A proline, its ring closed onto its own backbone, sits among histidine, valine and several charged residues on a helical surface of the target, a DUF4398 domain-containing protein from Gammaproteobacteria. The binder is a nanobody, numbered sequentially along its chain rather than by an antibody scheme. All structures and binding effects here are computed, and none is measured.

Target sequence: MLNSVKPHWRALSLPALLTMMFIALPGCSSTPKPVAEMSAAETALNSAENEDATKHAPVRMDRARQKMKQAKLELAKENYESAKRLAEEAQADAELAKAITAKAEADRAVSELENSIKVLREEIMRARKRQ

Starting nanobody: QVQLVESGGGLVQAGDSLRLSCAASGLTFSSYFMGWFRQAPGREREFVASIDTNGRTLYGTDSVKGRFAISRDNAKNTMYLQMNSLKPEDTAVYYCAASRDDIDPGAADYWGQGTQVTVSS

Structure prediction before any mutation:
Amino acid sequence: MLNSVKPHWRALSLPALLTMMFIALPGCSSTPKPVAEMSAAETALNSAENEDATKHAPVRMDRARQKMKQAKLELAKENYESAKRLAEEAQADAELAKAITAKAEADRAVSELENSIKVLREEIMRARKRQ
Amino acid sequence: QVQLVESGGGLVQAGDSLRLSCAASGLTFSSYFMGWFRQAPGREREFVASIDTNGRTLYGTDSVKGRFAISRDNAKNTMYLQMNSLKPEDTAVYYCAASRDDIDPGAADYWGQGTQVTVSS
Repeated sequence: MLNSVKPHWRALSLPALLTMMFIALPGCSSTPKPVAEMSAAETALNSAENEDATKHAPVRMDRARQKMKQAKLELAKENYESAKRLAEEAQADAELAKAITAKAEADRAVSELENSIKVLREEIMRARKRQ
Repeated sequence: QVQLVESGGGLVQAGDSLRLSCAASGLTFSSYFMGWFRQAPGREREFVASIDTNGRTLYGTDSVKGRFAISRDNAKNTMYLQMNSLKPEDTAVYYCAASRDDIDPGAADYWGQGTQVTVSS
């Protein structure tokens, strides 16, 4: 019988098949390695940091950083679908933090303009009184 | 109608401690992210600390972290800011804020009126 010793061969095939099925199961994710998504998230985070978004949106920036950290952990585990989702969320949070920052800066510019108009009106009023 | 009322501010010397309180009414306090912000004269409002619905905390700068401690008591609908080793640069109006989501300045749903903290050297 191709060998009662065929159990070593069958043991090779049985444990190897189960091991290969086990290894293949972790690799059955339909999501490719999310290189583009990880890079886009890193770029968005760096852009938000360079725009001083932590000043105006510190809580949103903290969320973005934590999701990026978690995405890297999931990537290292080869959990590509989770890593991709976390990277996309980190990017969205960083972009929102940039939008919050841009709004805060625009509101400041409007306030500064309103103050300048007030000062100008007061100068016109003083000039009229001297006449 | 929702109200956030700060208290516990005042004039103190450098090195002293103060505890600020923010009493909330008209909301389900345990469901809100809570935060402290401060604004010194001539400066923009800055983030001091936040505490989420699970009690997780975030602090704005390294100089605040380790000196200030945010906490909440959901049974009393009150958030606290313990401020230790106060410095003149901590002089500001301190505001509490509440949000159903993130507690960033543009995202907060409610704000208190503010309480003055003055630290003399």

The first step is L58K in the binder's CDR2. The starting design has no reliable placement on the target, so the leucine has no known partners. The predicted result for binding is a loss relative to the running best. The variant cannot be placed reliably either, leaving no contacts to explain the drop, and the leucine stays.

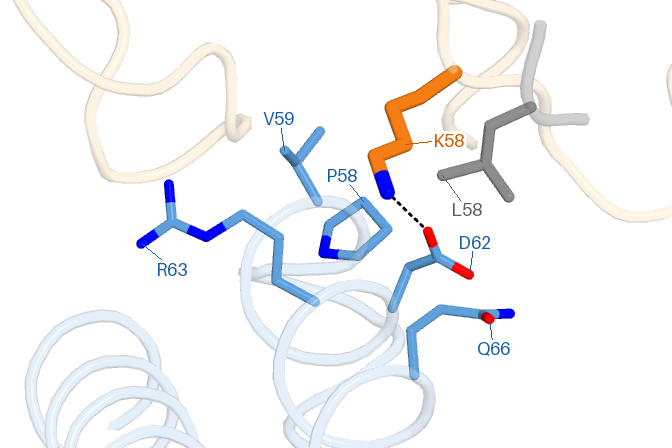
L58K near target P58, V59, D62, R63 and Q66, with the old side chain in gray, the new one in orange and target residues in blue. Each close-up shows one of several predicted models, with close polar atoms joined by dashes; the discussion ignores those that don't recur across predictions.

I103Q replaces a CDR3 isoleucine, likewise without known partners, with a polar amide. The variant should bind more tightly than the running best, and it is carried forward. The model now settles on a pose, in which Q103 just grazes target R60. Glutamine may suit these charged surroundings better than a hydrophobic side chain, though so light a contact explains little.

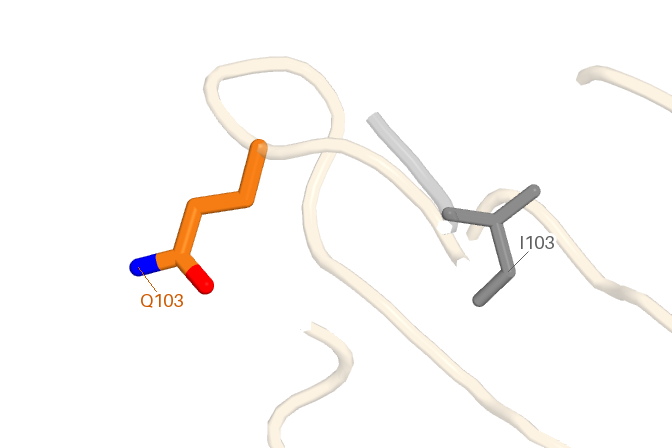
I103Q, with the old binder laid onto the new pose and no target residue close enough to be drawn.

Consider R56K/T57R/L58F, all in CDR2. Binder R56 forms a salt bridge with target D62, T57 has no consistent partner, and L58 rests against target P58, V59 and D62. Predicted affinity is raised, and this becomes the running best.

The pose shifts. F58 covers the same residues as the leucine, R57 finds no steady partner, and K56 sits near the like charge of target R63. In CDR3, D102 gains a salt bridge with target R60, both D102 and D104 pack against target I100, and P105 loses touch with target V59. The closer engagement of CDR3 may account for the gain, but no single mutation can be credited.

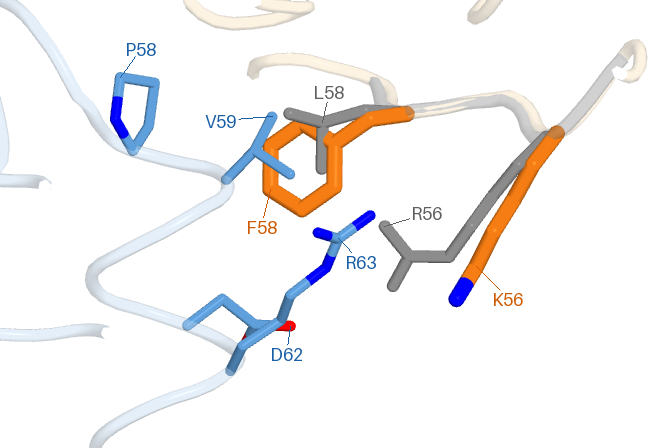
L58F and R56K near target P58, V59, D62 and R63, with the old binder laid onto the new pose.

F58L/D104F/A107G alters both loops. Binder F58 lies on target P58, V59 and D62, while A107 brushes target I100 and K103. Binder D104 nestles against target A57, P58, V59 and I100 and hydrogen-bonds to the backbone of V59 and R60. The modelled interface is likely far worse than that of the running best. No dependable pose remains. Phenylalanine cannot make the aspartate's hydrogen bonds, a plausible cause that this step does not isolate.

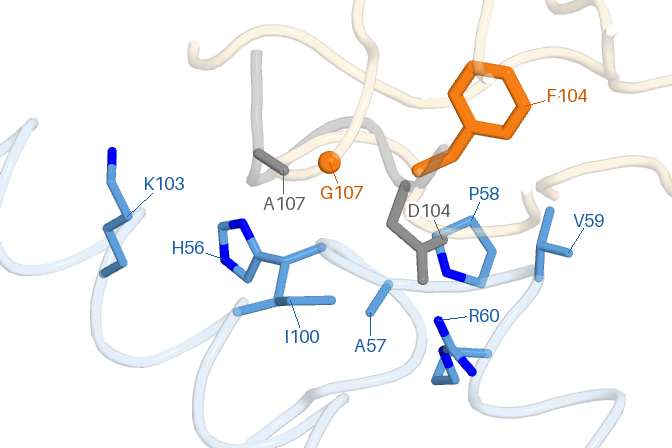
D104F and A107G beside target H56, A57, P58, V59, R60, I100 and K103.

F58Y/P105R/G106T adds a hydroxyl to the CDR2 ring and changes two CDR3 residues. Binder P105 packs against target H56 and P58, and G106 shares a backbone-to-backbone hydrogen bond with H56. The computed result is a large loss, with no trustworthy pose. Proline and glycine have unusual backbone preferences, so replacing both may reshape the loop, although the tyrosine could also be responsible.

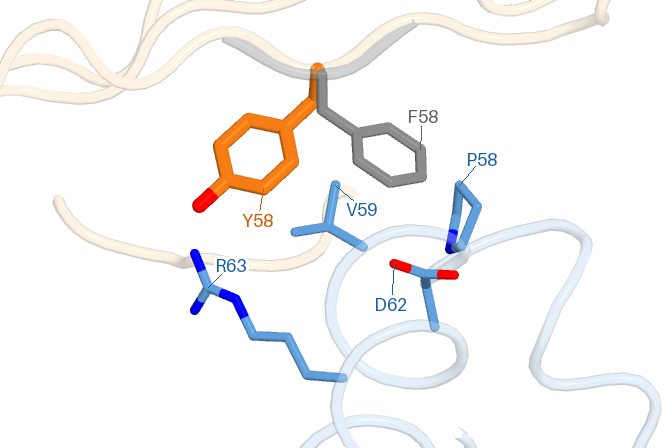
F58Y near target P58, V59, D62 and R63, with the variant laid onto the earlier design's pose.

K56A shortens the binder lysine that lies close to target R63. The variant should bind more tightly than the running best, and it takes over that role. A56 makes no lasting contact with the target, so the benefit probably comes from relieving repulsion between two positive charges.

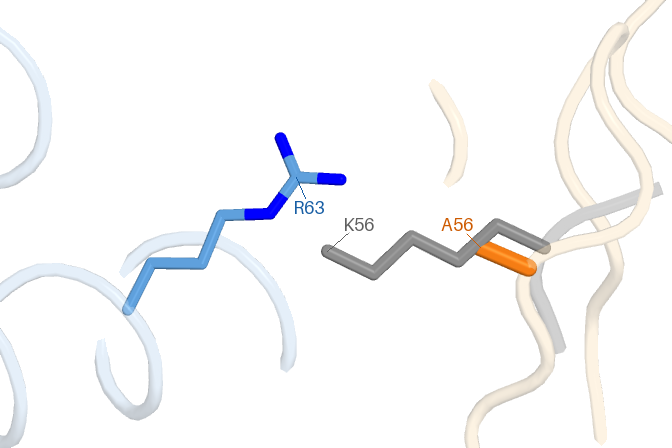
K56A beside target R63.

Consider D102G, which removes the binder side chain that pairs with target R60 and leans on I100. Predicted affinity is sharply lowered, and the binder can no longer be placed with confidence. The lost salt bridge is a likely reason, and glycine may also loosen the loop.

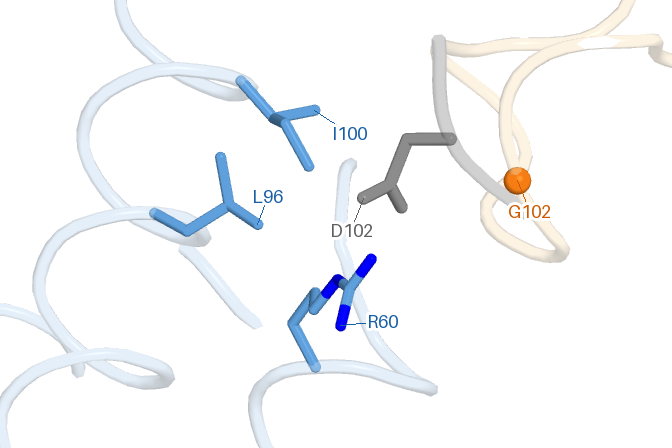
D102G with target R60, L96 and I100.

In Y59F/Q103L/P105E, binder Y59 starts without a steady partner, Q103 rests on target V59, and P105 rests on target H56 and P58. The modelled interface is likely worse than that of the running best, which stays in place.

The binder shifts. F59 makes a backbone hydrogen bond to target D62, L103 only skims target V59, and E105 bonds backbone to backbone with target H56 and packs on I100. Binder F47, R57 and F58 gain contacts with target V59, Q66 and R63, respectively. However, binder F58 and D104 both leave target P58, and D102 leaves I100. The new contacts apparently do not make up for that lost packing.

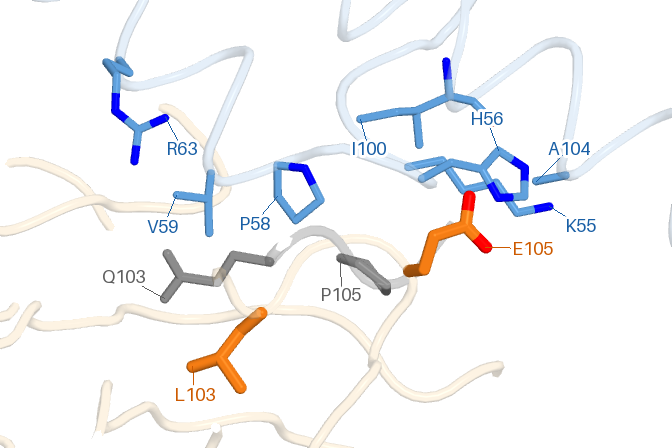
P105E and Q103L among target K55, H56, P58, V59, R63, I100 and A104.

D102G/Q103L/D104F replaces three neighboring polar residues in CDR3: D102, which pairs with target R60; Q103, which touches target V59; and D104, which hydrogen-bonds to the backbone of both. The prediction for binding is a large loss, and no convincing pose emerges. D102G alone does as much, so this step says little about the other two mutations.

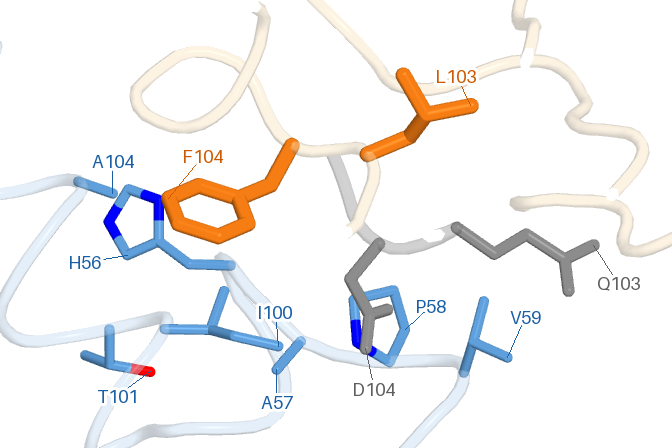
D104F and Q103L near target H56, A57, P58, V59 and I100, with the variant laid onto the earlier design's pose.

D102G/Q103L/P105E leaves binder D104 intact and changes the residues around it, which contact target R60 and I100, V59, and H56 and P58, in that order. The variant should bind far less tightly than the running best. Its placement is again uncertain. The glutamate does not appear to make up for the acid removed from position 102.

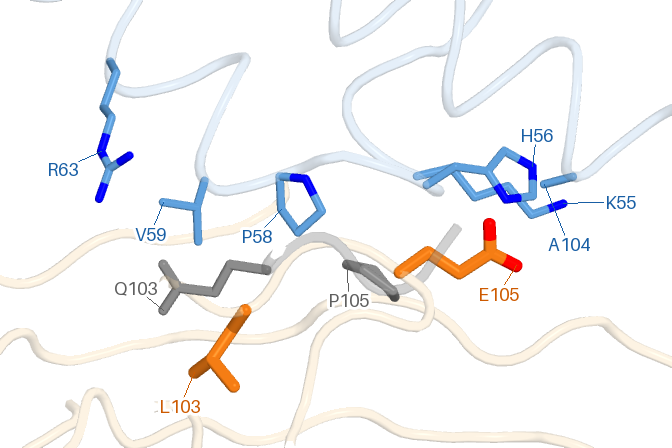
P105E and Q103L near target K55, H56, P58, V59, R63 and A104.

Consider F58Y alone, a single hydroxyl added to the binder ring that covers target P58, V59 and D62. Predicted affinity is greatly lowered. Y58 holds no steady contact, and although binder F47 picks up target V59, Q103 loses it and D109 loses its salt bridge with target K103. The hydroxyl may be hard to accommodate against nonpolar side chains and an acid. This mutation could by itself explain the result for F58Y/P105R/G106T.

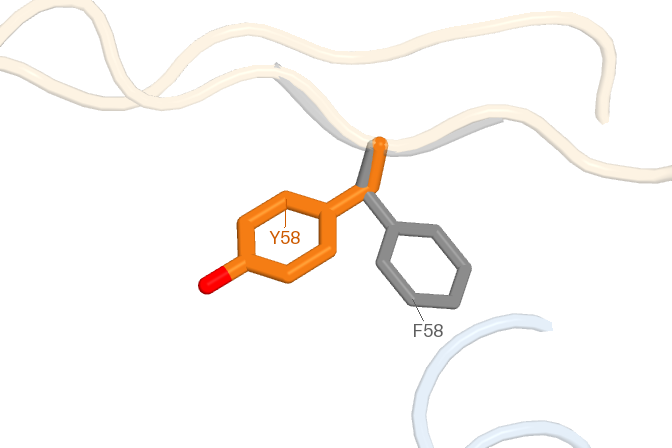
F58Y, with the old binder laid onto the new pose and no target residue near enough to be shown.

D102V puts a branched, nonpolar side chain in place of the binder aspartate that meets target R60 and I100. The modelled interface is likely far worse than that of the running best, and no reliable pose is found. Since valine fares like glycine, the missing charge is a better shared explanation than added flexibility.

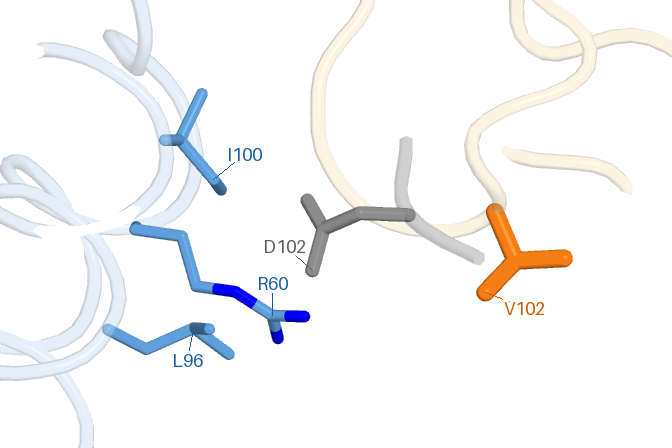
D102V with target R60, L96 and I100.

Q103L by itself changes the binder glutamine lying against target V59. The computed result is a large loss, with no secure placement. Leucine might seem a natural partner for valine, but both it and the original isoleucine fare worse than glutamine. That suggests the polar amide matters, although the contacts do not show how.

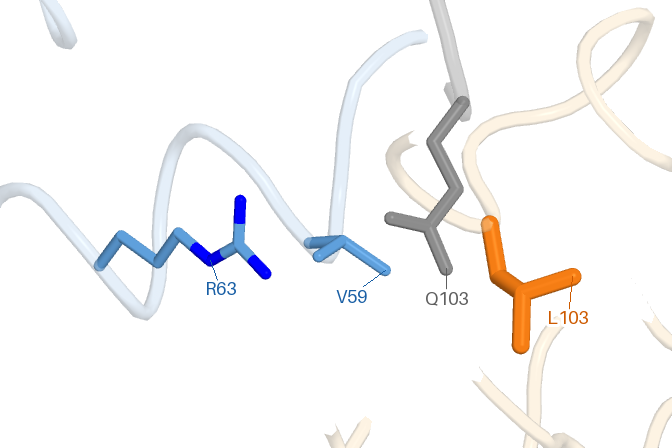
Q103L beside target V59 and R63.

D104F alone swaps in an aromatic ring for the binder aspartate that fits against target A57, P58, V59 and I100 and bonds to the backbone of V59 and R60. The variant should bind far less tightly than the running best.

In a shifted pose, F104 merely grazes target H56 through V59. Binder D102 trades target I100 for V59 and a salt bridge with R63, and Y59 gains a backbone hydrogen bond to target D62. Binder F58 comes off target P58, and Q103 off V59. The site seems to need a small hydrogen-bond acceptor, as expected where a helix begins and its backbone NH groups are exposed.

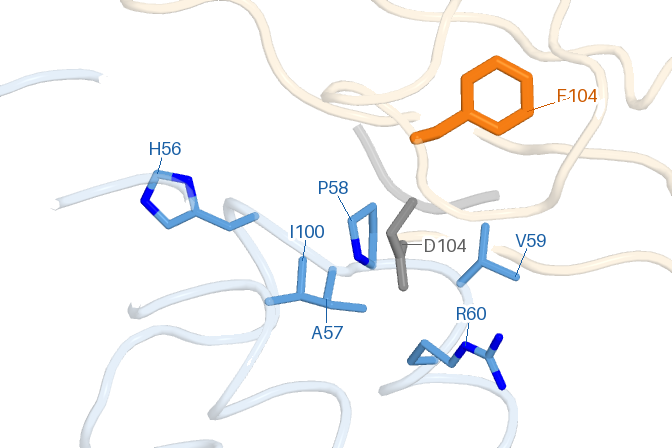
D104F among target H56, A57, P58, V59, R60 and I100.

Consider P105E alone, replacing the binder proline that packs against target H56 and P58. Predicted affinity is steeply lowered, and the pose becomes uncertain. The proline ring probably supplies both packing and loop rigidity. Oddly, P105E and Q103L each cost more alone than they do together with Y59F, perhaps because that combination finds another pose.

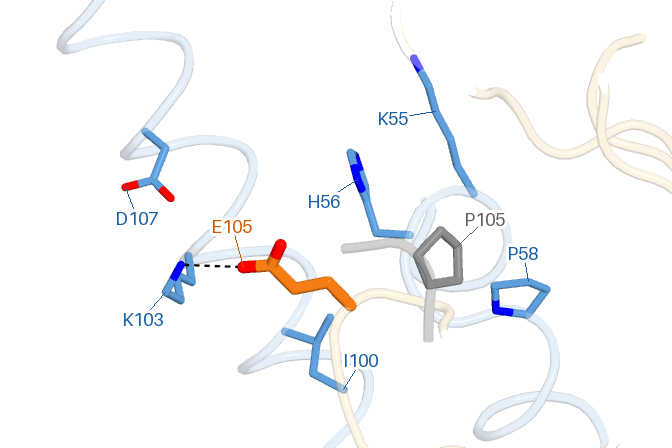
P105E near target K55, H56, P58, I100, K103 and D107.

The overall best is the design produced by the K56A step, which differs from the start by R56A/T57R/L58F/I103Q. It is predicted to bind far better than the start, with moderate confidence in the modelled interface.

Final nanobody: QVQLVESGGGLVQAGDSLRLSCAASGLTFSSYFMGWFRQAPGREREFVASIDTNGARFYGTDSVKGRFAISRDNAKNTMYLQMNSLKPEDTAVYYCAASRDDQDPGAADYWGQGTQVTVSS

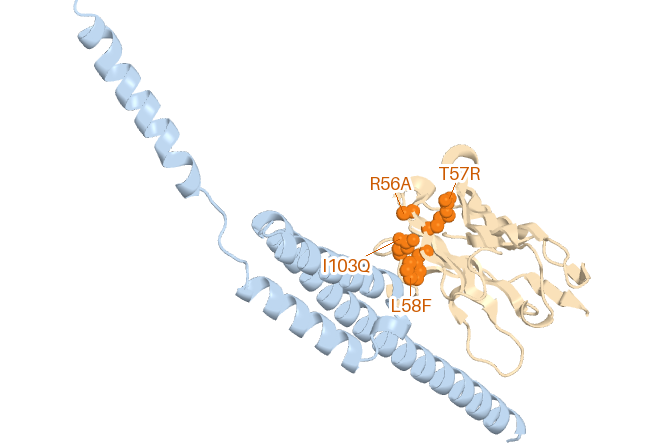
The whole final complex, with the target in pale blue, the binder in pale orange and side chains that differ from the start as orange spheres.

The predictions favor a binder that covers target P58 and V59 with compact nonpolar rings and meets the surrounding positive charges with acids. CDR3 carries most of the interface. It needs aspartate at 102 for target R60, glutamine at 103 against V59, and aspartate at 104 for the backbone of V59 and R60. Proline at 105 packs on target H56 and P58, and G106 bonds to the H56 backbone. Binder F58 and framework F47 complete the cover over target P58, while binder E44 and D109 form salt bridges with target K55 and K103. G106, F47, E44 and D109 are supported by their modelled contacts, without being tested individually.

In this pose the predictions favor a small, neutral residue over lysine at binder position 56, near target R63. They argue against tyrosine at 58, nonpolar replacements at 102 through 104, and glutamate at 105.